# Nanobody designs against a bacterial MarR-type protein

The target is a bacterial HTH marR-type domain-containing protein, from a family known for regulating transcription through a helix-turn-helix motif. The binder is a 123-residue nanobody (VHH), numbered sequentially along its chain rather than by an antibody scheme. All structures and outcomes here are computational predictions, untested by experiment.

Target sequence: MPTQEPIGLLVAVVRRRIKQAVSTMVREHDLSPQQFWTLVAIAKHEGVSLRELAELQRMDQPTACRVVAALARRRLVHSGADPADRRRSRLVLTPSGRSLAERLAPIAAAVRSAVEAGLTPSERTAVVAGLRKVIANLENSQVGSAKGSPLPGIDNR

Starting nanobody: QVQLVESGGGLVQAGGSLRLSCAASGFTSIILLEGWYRQAPGKEREFVAAIIVGDGSTYYADSVKGRFTISRDNAKNTVYLQMNSLKPEDTAVYYCAVHVYYPGGRGGSGIYWGQGTQVTVSS

Backbone model:
Amino acid sequence: MPTQEPIGLLVAVVRRRIKQAVSTMVREHDLSPQQFWTLVAIAKHEGVSLRELAELQRMDQPTACRVVAALARRRLVHSGADPADRRRSRLVLTPSGRSLAERLAPIAAAVRSAVEAGLTPSERTAVVAGLRKVIANLENSQVGSAKGSPLPGIDNR
Amino acid sequence: QVQLVESGGGLVQAGGSLRLSCAASGFTSIILLEGWYRQAPGKEREFVAAIIVGDGSTYYADSVKGRFTISRDNAKNTVYLQMNSLKPEDTAVYYCAVHVYYPGGRGGSGIYWGQGTQVTVSS
């Protein structure tokens, strides 16, 4: 009996192809796809804390810390104490980071445009809604965790 | 054979205008975006402007926003940079760039560069 293509297979293929496209386009900048999306996110949300960045990117805090540390070692990002809460850091771009982010923003937009090409507005809405439900099912079912810790998102932003 | 042919550079007085052109030919890959970069003597190459081929969205460096306009003629595979209100700080070699993607991640994906065209803005 034939079966539909599993949603998990399609998601894995999409993630891999987006990662490949990003990798080739940022190779000259010596960035991983994760570093690329993180730097673009910081550029859009300057002043964001590490915790807020992790939430935006649907990544765990140790991973967010590691990626931000890598960007800081390259002098693309730096952090300072939040005046309202000294336990929080505020992430900002250095001049070099801002220059690089300006180059990367159109690449991010081009990738998004290519991914969404040919989707009607209703198709795009349905894909987003469906993927959010799948993410919620995996985070709420405790698959891969003992006490309700959410799984990292599959989406590689 | 892939070619990027730039034109429109030259000498202009401050406050003046120039229009750069970049004609792209010989690409068998998907062109995702086209852009302009510039390099002043002793400085690193910097981003100026880009246009997304798929939806026509445009992006500009803060230093040129409001003065420069990027556009594309899809029929001619040609991108233009209209540069108005030019300043001496805009003096540089301007490079056309095309970002391309081959499906499946094969070689040839990445950035292709033109030879550059000199823009000199006198005070």
């Amino acid at each position: 009996m034939p079966t539909q293509e599993p949603i998990g297979l399609l998601v894995a293929v999409v993630r891999r192809r987006i990662k490949q496209a990003v990798s080739t386009m940022v190779r000259e900048h010596d960035l991983s796809p994760q570093q690329f999306w993180t730097l673009v996110a910081i550029a859009k949300h300057e002043g964001v804390s590490l915790r807020e960045l992790a939430e935006l990117q649907r990544m765990d805090q140790p991973t967010a810390c590691r990626v931000v540390a890598a960007l800081a070692r390259r002098r693309l990002v730096h952090s300072g104490a939040d005046p309202a809460d000294r336990r929080r850091s505020r992430l900002v771009l250095t001049p070099s980071g801002r220059s690089l982010a300006e180059r990367l923003a159109p690449i991010a937009a081009a990738v998004r445009s290519a991914v969404e090409a040919g989707l009607t507005p209703s198709e795009r809405t349905a894909v987003v809604a469906g993927l959010r439900k799948v993410i919620a099912n995996l985070e709420n079912s405790q698959v891969g965790s003992a006490k309700g810790s959410p799984l990292p998102g599959i989406d590689n932003r | 054979q892939v070619q990027l042919v730039e034109s429109g550079g030259g000498l202009v007085q401050a406050g003046g205008s120039l229009r750069l052109s970049c004609a792209a030919s010989g690409f068998t890959s998907i062109i995702l975006l086209e852009g302009w970069y510039r390099q002043a003597p002793g400085k690193e190459r910097e981003f100026v402007a880009a246009i997304i081929v798929g939806d026509g969205s445009t992006y500009y460096a803060d230093s040129v926003k409001g003065r420069f306009t990027i556009s594309r003629d899809n029929a001619k595979n040609t991108v233009y940079l209209q540069m108005n209100s030019l300043k001496p700080e805009d003096t540089a070699v301007y490079y056309c760039a095309v970002h391309v993607y081959y499906p499946g991640g094969r070689g040839g994906s990445g950035i292709y560069w033109g030879q550059g065209t000199q823009v000199t803005v006198s005070s």

The site spans two mostly helical stretches of the target, R17 to E28 and E102 to A117. Target M25, P106, I107 and several alanines form a nonpolar surface, bordered by charged and polar residues.

In the starting design, binder L33, A50, I52 and Y59 sit against the target from A105 to A110. Framework residues Y37, F47 and D62 meet the end carrying target E102 and R103. Binder L32, H99, Y101 and S109 cover target A21, T24 and M25, with H99 also reaching I107. This design is the first lead, and each new one is built on and compared with the current lead.

## 1. G54->N

G54->N in CDR2 gives a better predicted binder. The glycine only grazes target S113, whereas asparagine hydrogen-bonds to that residue's backbone. This polar link may account for the gain, even though binder Y37, I52 and Y59 lose contact with target R103, P106 and A105, respectively. The design becomes the current lead.

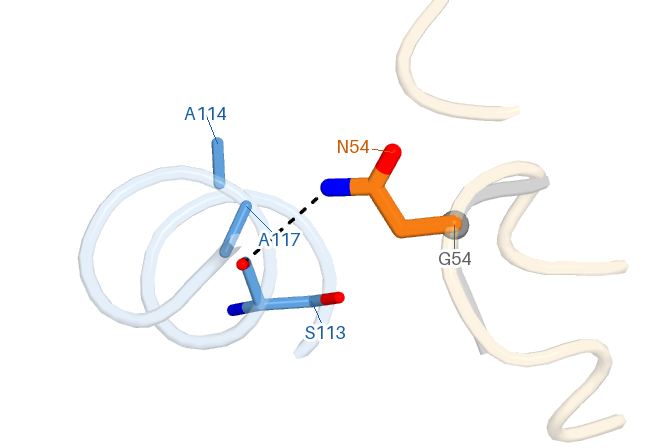
G54->N beside target S113, A114 and A117, with the old side chain in gray, the new one in orange and target residues in blue. The close-ups each come from a single predicted structure, whose polar contacts are dashed; the discussion ignores those that don't recur across predictions.

## 2. N54->D and G110->L

Combining N54->D in CDR2 with G110->L in CDR3 makes a far poorer predicted binder, with no reliable pose. Aspartate lacks the amide donor that asparagine can offer the backbone of target S113, and leucine adds bulk where glycine skims target T24. Either could be responsible, and neither is kept.

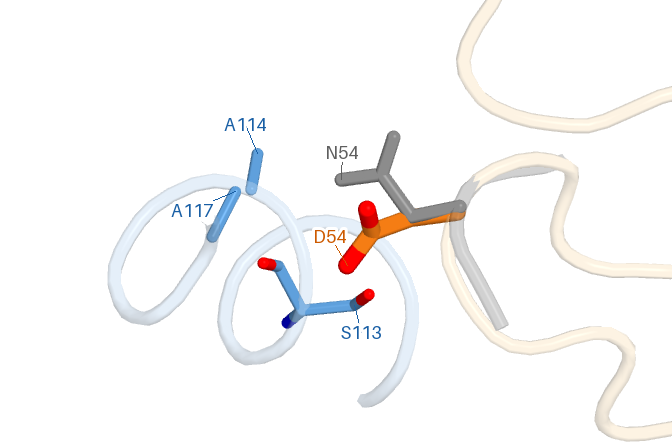
N54->D, laid onto the earlier design's pose, near target S113, A114 and A117.

## 3. E34->M

E34->M in CDR1 leaves predicted binding about the same. Neither side chain makes steady contact with the target. Binder Y37 regains target R103 while binder N54 loses its hydrogen bond, which suggests that this bond is not indispensable. The current lead retains E34.

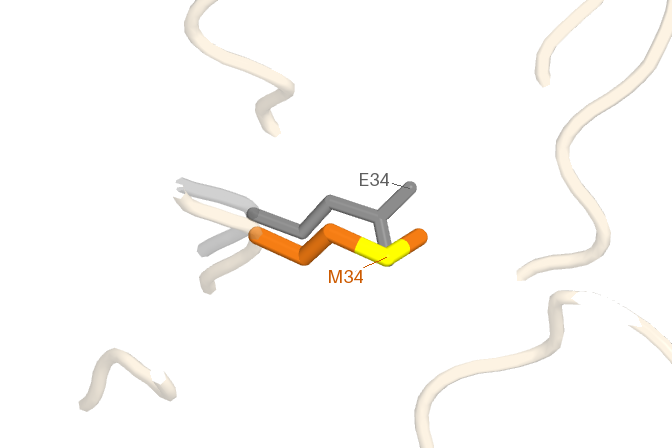
E34->M, with no target residue close enough to be drawn.

## 4. Y59->M

With Y59->M in CDR2, the design is a much poorer predicted binder. Tyrosine rests on target P106 and A109. Methionine touches A105 and P106 but misses A109, and binder L33 loses target I107. Aromatic rings stack well on proline, and a flexible chain may be a poor substitute even though it is hydrophobic. Y59 stays.

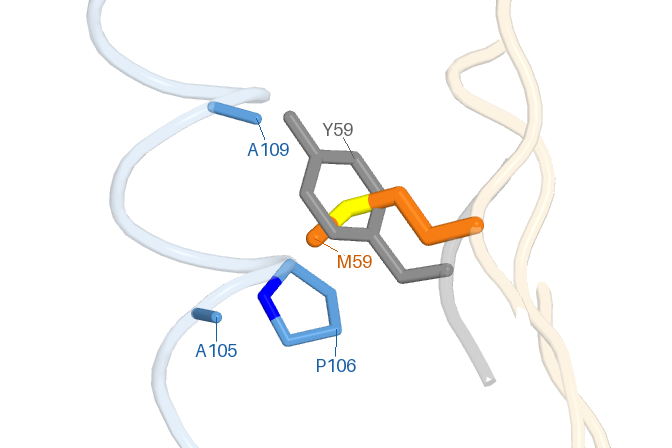
Y59->M beside target A105, P106 and A109.

## 5. I52->T and Y59->P

The CDR2 pair I52->T and Y59->P yields a far poorer predicted binder that cannot be placed confidently on the target. Threonine brings a hydroxyl to the nonpolar contact with target A109 and A110. Proline removes the aromatic ring from target P106 and A109 and may distort the binder's strand. Their effects cannot be separated, and both are dropped.

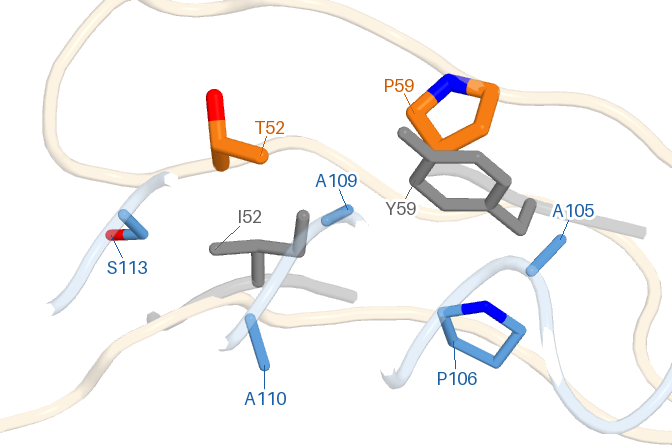
I52->T and Y59->P near target A105, P106, A109, A110 and S113.

## 6. Y59->V

Y59->V alone also produces a much poorer predicted binder, again without a dependable pose. Valine is nonpolar and suits a strand, but it is probably too short to cover target P106 and A109 as tyrosine does. The current lead is unchanged.

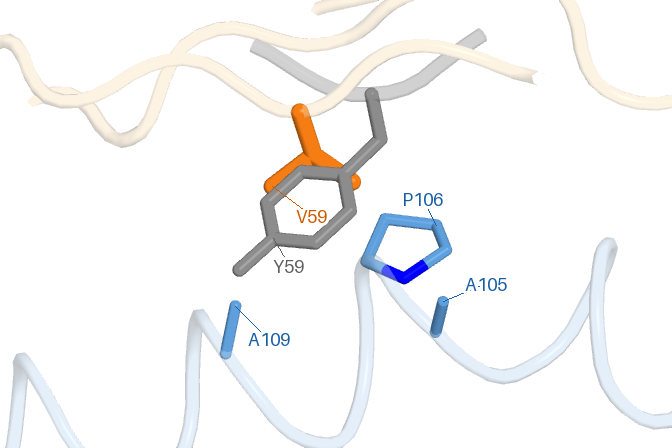
Y59->V near target A105, P106 and A109.

## 7. A50->R and S109->Y

A50->R in CDR2 together with S109->Y in CDR3 is a far poorer predicted binder, and no convincing pose emerges. The small alanine sits against target P106, where a long, charged arginine may not fit. Tyrosine is likewise much larger than the serine that brushes target T24. Crowding at either place is plausible, and both mutations are discarded.

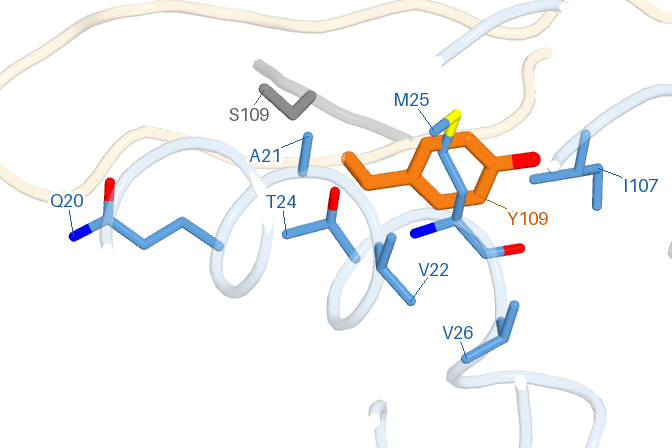
S109->Y, laid onto the earlier design's pose, among target residues including A21, T24, M25 and I107.

## 8. I52->V and G107->R

I52->V in CDR2 and G107->R in CDR3 together make a better predicted binder. Valine keeps isoleucine's contacts with target A109 and A110, and binder Y59 recovers target A105. Binder position 107 has no steady contact before or after.

The smaller valine may let CDR2 settle against the helix, or arginine may alter the CDR3 loop's shape, but neither is tested alone. Both join N54 in the current lead.

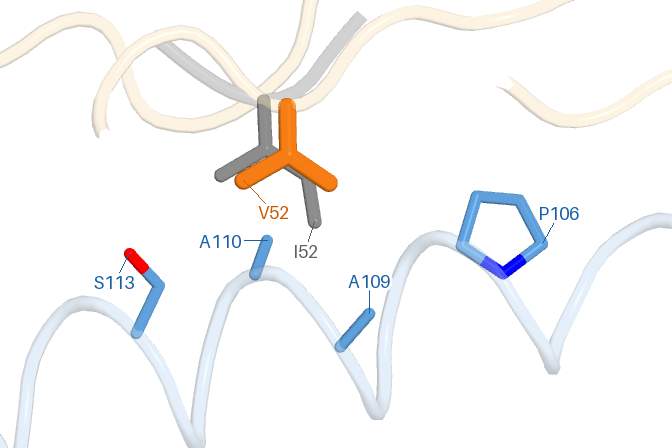
I52->V beside target P106, A109, A110 and S113.

## 9. Y101->G and R106->L

A poorer predicted binder results from Y101->G and R106->L, both in CDR3. Glycine gives up the tyrosine's contact with target A21, while leucine just reaches target Q20 from a position that had no steady partner.

Binder Y37 and Y102 pick up target R103 and R17, respectively. However, binder L32 leaves target M25, and the backbone hydrogen bond from binder R45 to target R103 disappears. Reduced cover of A21 and M25 may explain the decline. Neither mutation is kept.

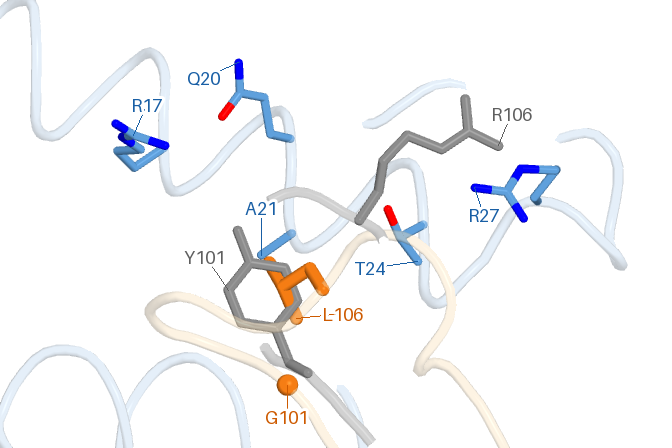
Y101->G and R106->L near target R17, Q20, A21, T24 and R27.

## 10. Y59->D

Y59->D makes the design a far poorer predicted binder, with no trustworthy pose. In the current lead, tyrosine spans target A105, P106 and A109. Aspartate is short and charged, and these nonpolar side chains offer nothing to offset the cost of stripping away its water. Tyrosine is retained.

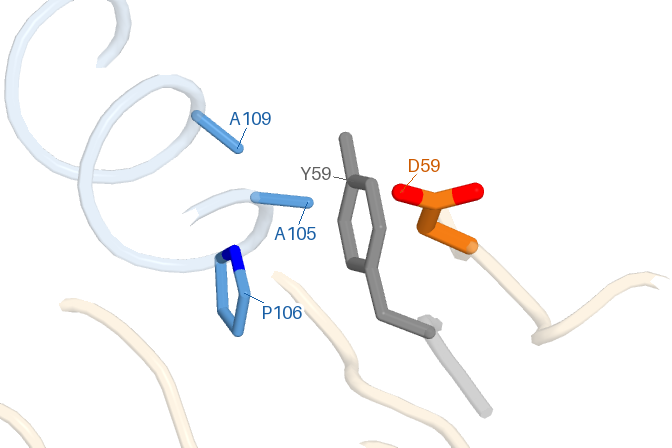
Y59->D near target A105, P106 and A109.

## 11. S109->Q

After S109->Q in CDR3, the design is neither a better nor a poorer predicted binder. Serine lightly touches target T24 and R27, and glutamine has no steady contact. Binder I111 gains target E28, while binder R45 loses its hydrogen bond to target R103. The serine's contacts appear to matter little, but the current lead keeps S109.

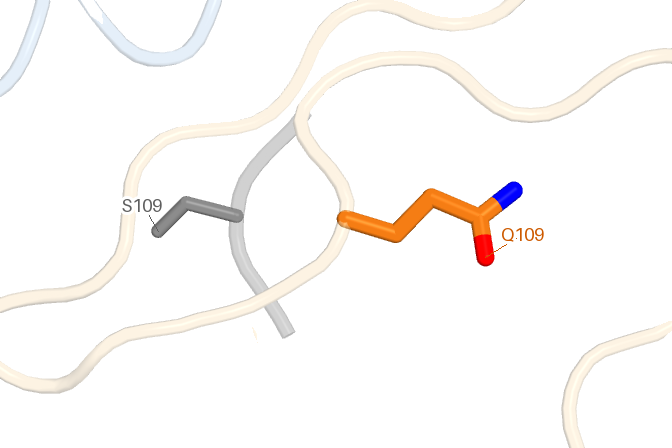
S109->Q, with the old binder laid onto the new pose and no target residue close enough to be drawn.

## 12. L33->R

L33->R in CDR1 gives a much poorer predicted binder whose position on the target is unresolved. Leucine nestles against target P106, I107 and A110, in the middle of the nonpolar surface. Arginine would probably have to bury its charge there and find room for a longer side chain. L33 stays.

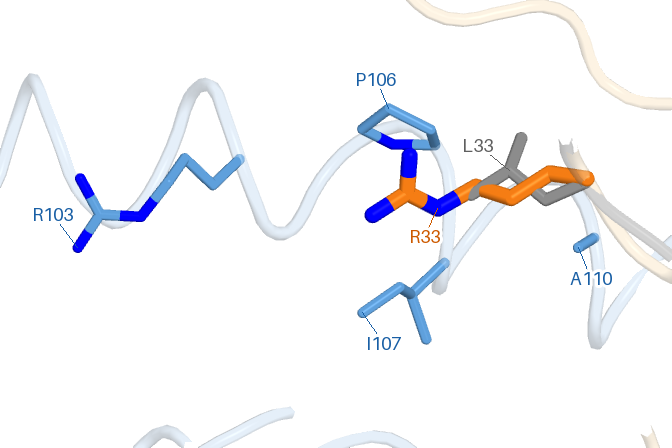
L33->R near target R103, P106, I107 and A110.

## 13. L32->Y and Y101->A

The design carrying L32->Y in CDR1 and Y101->A in CDR3 is a far poorer predicted binder. The new tyrosine keeps target M25 and adds A110, but the alanine no longer holds target A21, and binder H99 loses M25. Both designs that shorten Y101 fare worse, which hints that its ring matters, although each includes a second mutation. This pair is dropped.

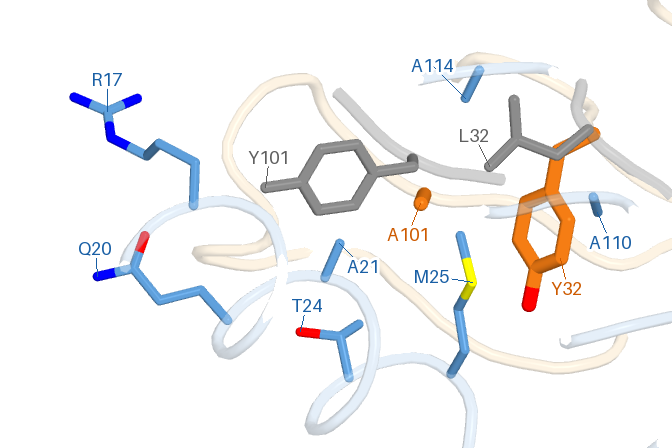
L32->Y and Y101->A near target residues including A21, M25 and A110.

## 14. G110->D

Predicted binding is essentially unchanged by G110->D in CDR3. A faint touch on target T24 becomes a backbone hydrogen bond, and binder Y101 gains target R17 and Q20. Meanwhile binder L32 trades target M25 for I107, and binder V52 and Y59 lose target A109 and A105, respectively. The gains and losses may cancel. The current lead keeps G110.

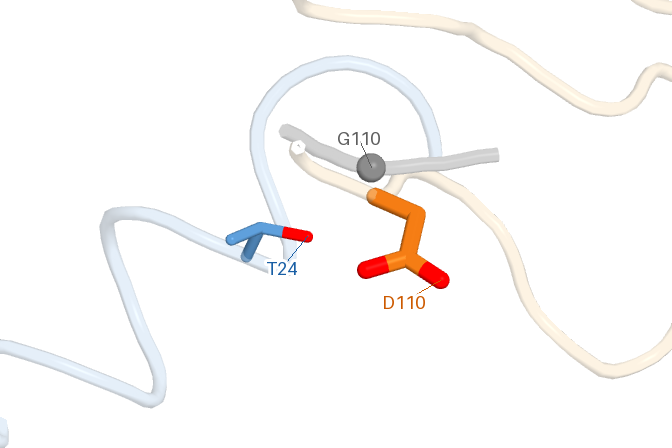
G110->D beside target T24.

## 15. D55->G and G104->R

Pairing D55->G in CDR2 with G104->R in CDR3 leads to a poorer predicted binder. The aspartate's slight contact with target S113 vanishes, as do the glycine's with target R17 and Q20, and neither replacement finds a steady partner. Binder N54 makes a backbone hydrogen bond to target S113, and binder S109 sits more firmly on target T24. These contacts do not clearly explain the decline. Neither mutation is carried forward.

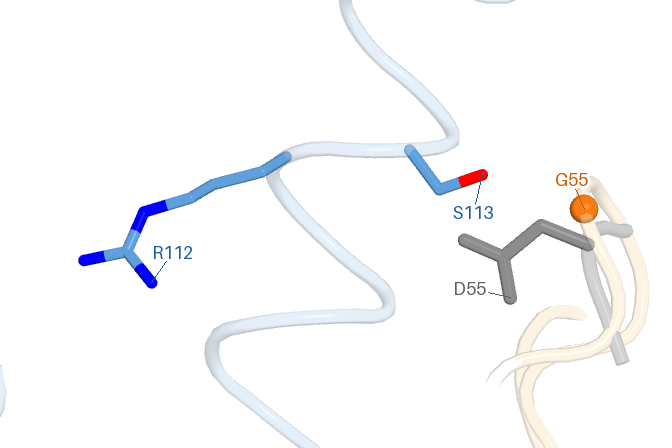
D55->G near target R112 and S113.

## 16. R106->Q and S109->L

R106->Q and S109->L, both in CDR3, produce a far poorer predicted binder, and the pose shifts. Binder position 106 still has no steady contact. The leucine lies against target A21, M25 and V111, away from the serine's place near T24 and R27.

Binder L32 moves from target M25 to S113 and A114, and binder E44 forms a salt bridge with target R103. Binder L33 loses target I107, and binder A50 loses target P106. The leucine may favor a different docking at the expense of the central packing, though it is not tested alone. The current lead stands.

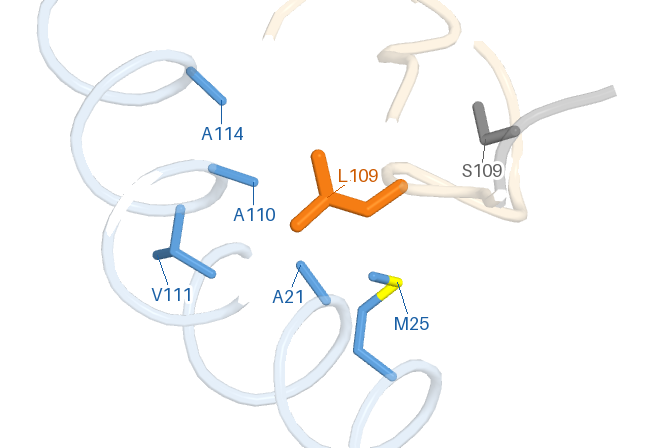
S109->L, with the old binder laid onto the new pose, among target A21, M25, A110, V111 and A114.

## 17. Y59->E

With Y59->E, the nanobody becomes a much poorer predicted binder. Glutamate touches target A105 and P106 but loses A109, the same pattern as methionine. Since charged and uncharged replacements both fare badly, the loss of the broad ring is a likelier common cause than charge. Y59 is kept.

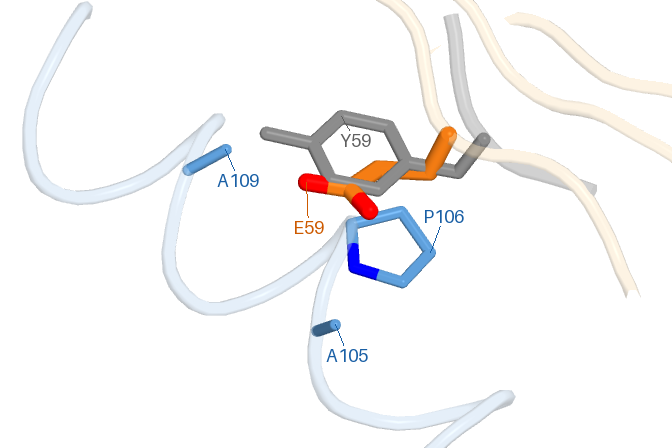
Y59->E beside target A105, P106 and A109.

## 18. D55->L

D55->L in CDR2 is a poorer predicted binder. Leucine packs against target S113, which aspartate only brushes, but binder L33 loses target A110. Closer contact at the edge may come at a cost to the center, or the loop may simply prefer aspartate. The current lead retains D55.

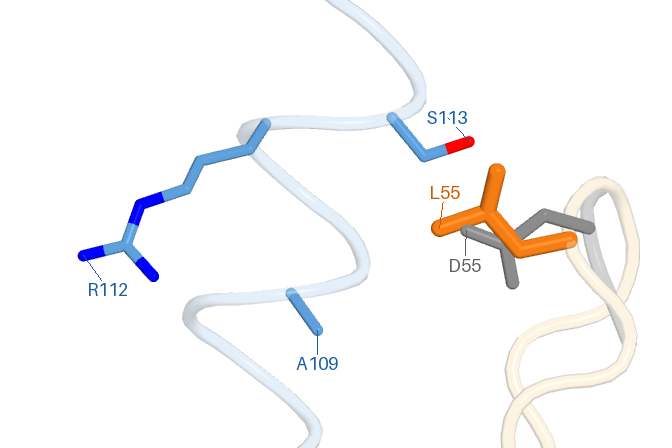
D55->L near target A109, R112 and S113.

## The best design

The best design is design 8, which carries G54->N, I52->V and G107->R. It is a far better predicted binder than the starting nanobody, although its modelled interface is only moderately confident.

Final nanobody: QVQLVESGGGLVQAGGSLRLSCAASGFTSIILLEGWYRQAPGKEREFVAAIVVNDGSTYYADSVKGRFTISRDNAKNTVYLQMNSLKPEDTAVYYCAVHVYYPGGRRGSGIYWGQGTQVTVSS

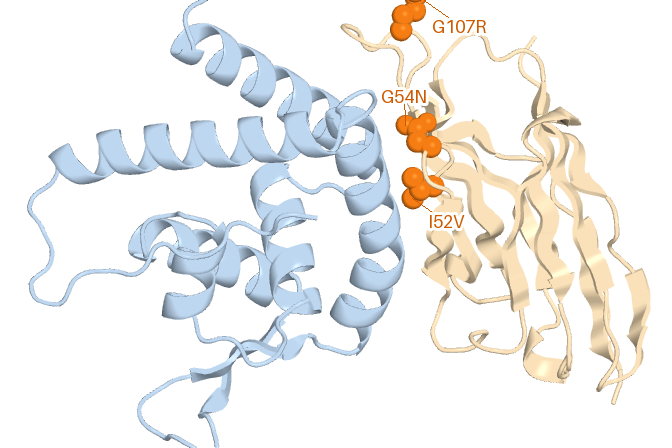
The whole final complex, with the target in pale blue, the binder in pale orange and the side chains that differ from the start as orange spheres.

## What this target wants from a binder

The predictions favor close, nonpolar packing on target A105, P106, I107, A109 and A110. The clearest preference is for tyrosine at binder position 59, where every replacement tried does far worse, though no other aromatic is tested. Binder L33 covers target P106, I107 and A110, and arginine is strongly disfavored in its place. Binder F47 and the small A50 also rest on P106, while a compact, branched hydrophobic residue at binder position 52 suits target A109 and A110.

On the other helix, binder L32 and H99 cover target M25, and binder Y101 covers target A21. Keeping a large ring at position 101 looks sensible, although the evidence comes from paired mutations.

At the edges, the predictions favor binder N54 and D55 near target S113. Binder R45 and D62 make backbone hydrogen bonds to target R103 and E102, respectively, despite the like charges of D62 and E102. V52 and R107 are supported only as a pair. Polar replacements at binder positions 109 and 110 are tolerated without benefit, whereas bulky hydrophobic ones appear only in double mutants that fare far worse.

Overall, the predictions argue against placing charge on the nonpolar patch, shrinking the tyrosines that cover the helices, or adding peripheral contacts at the expense of the packing around target P106.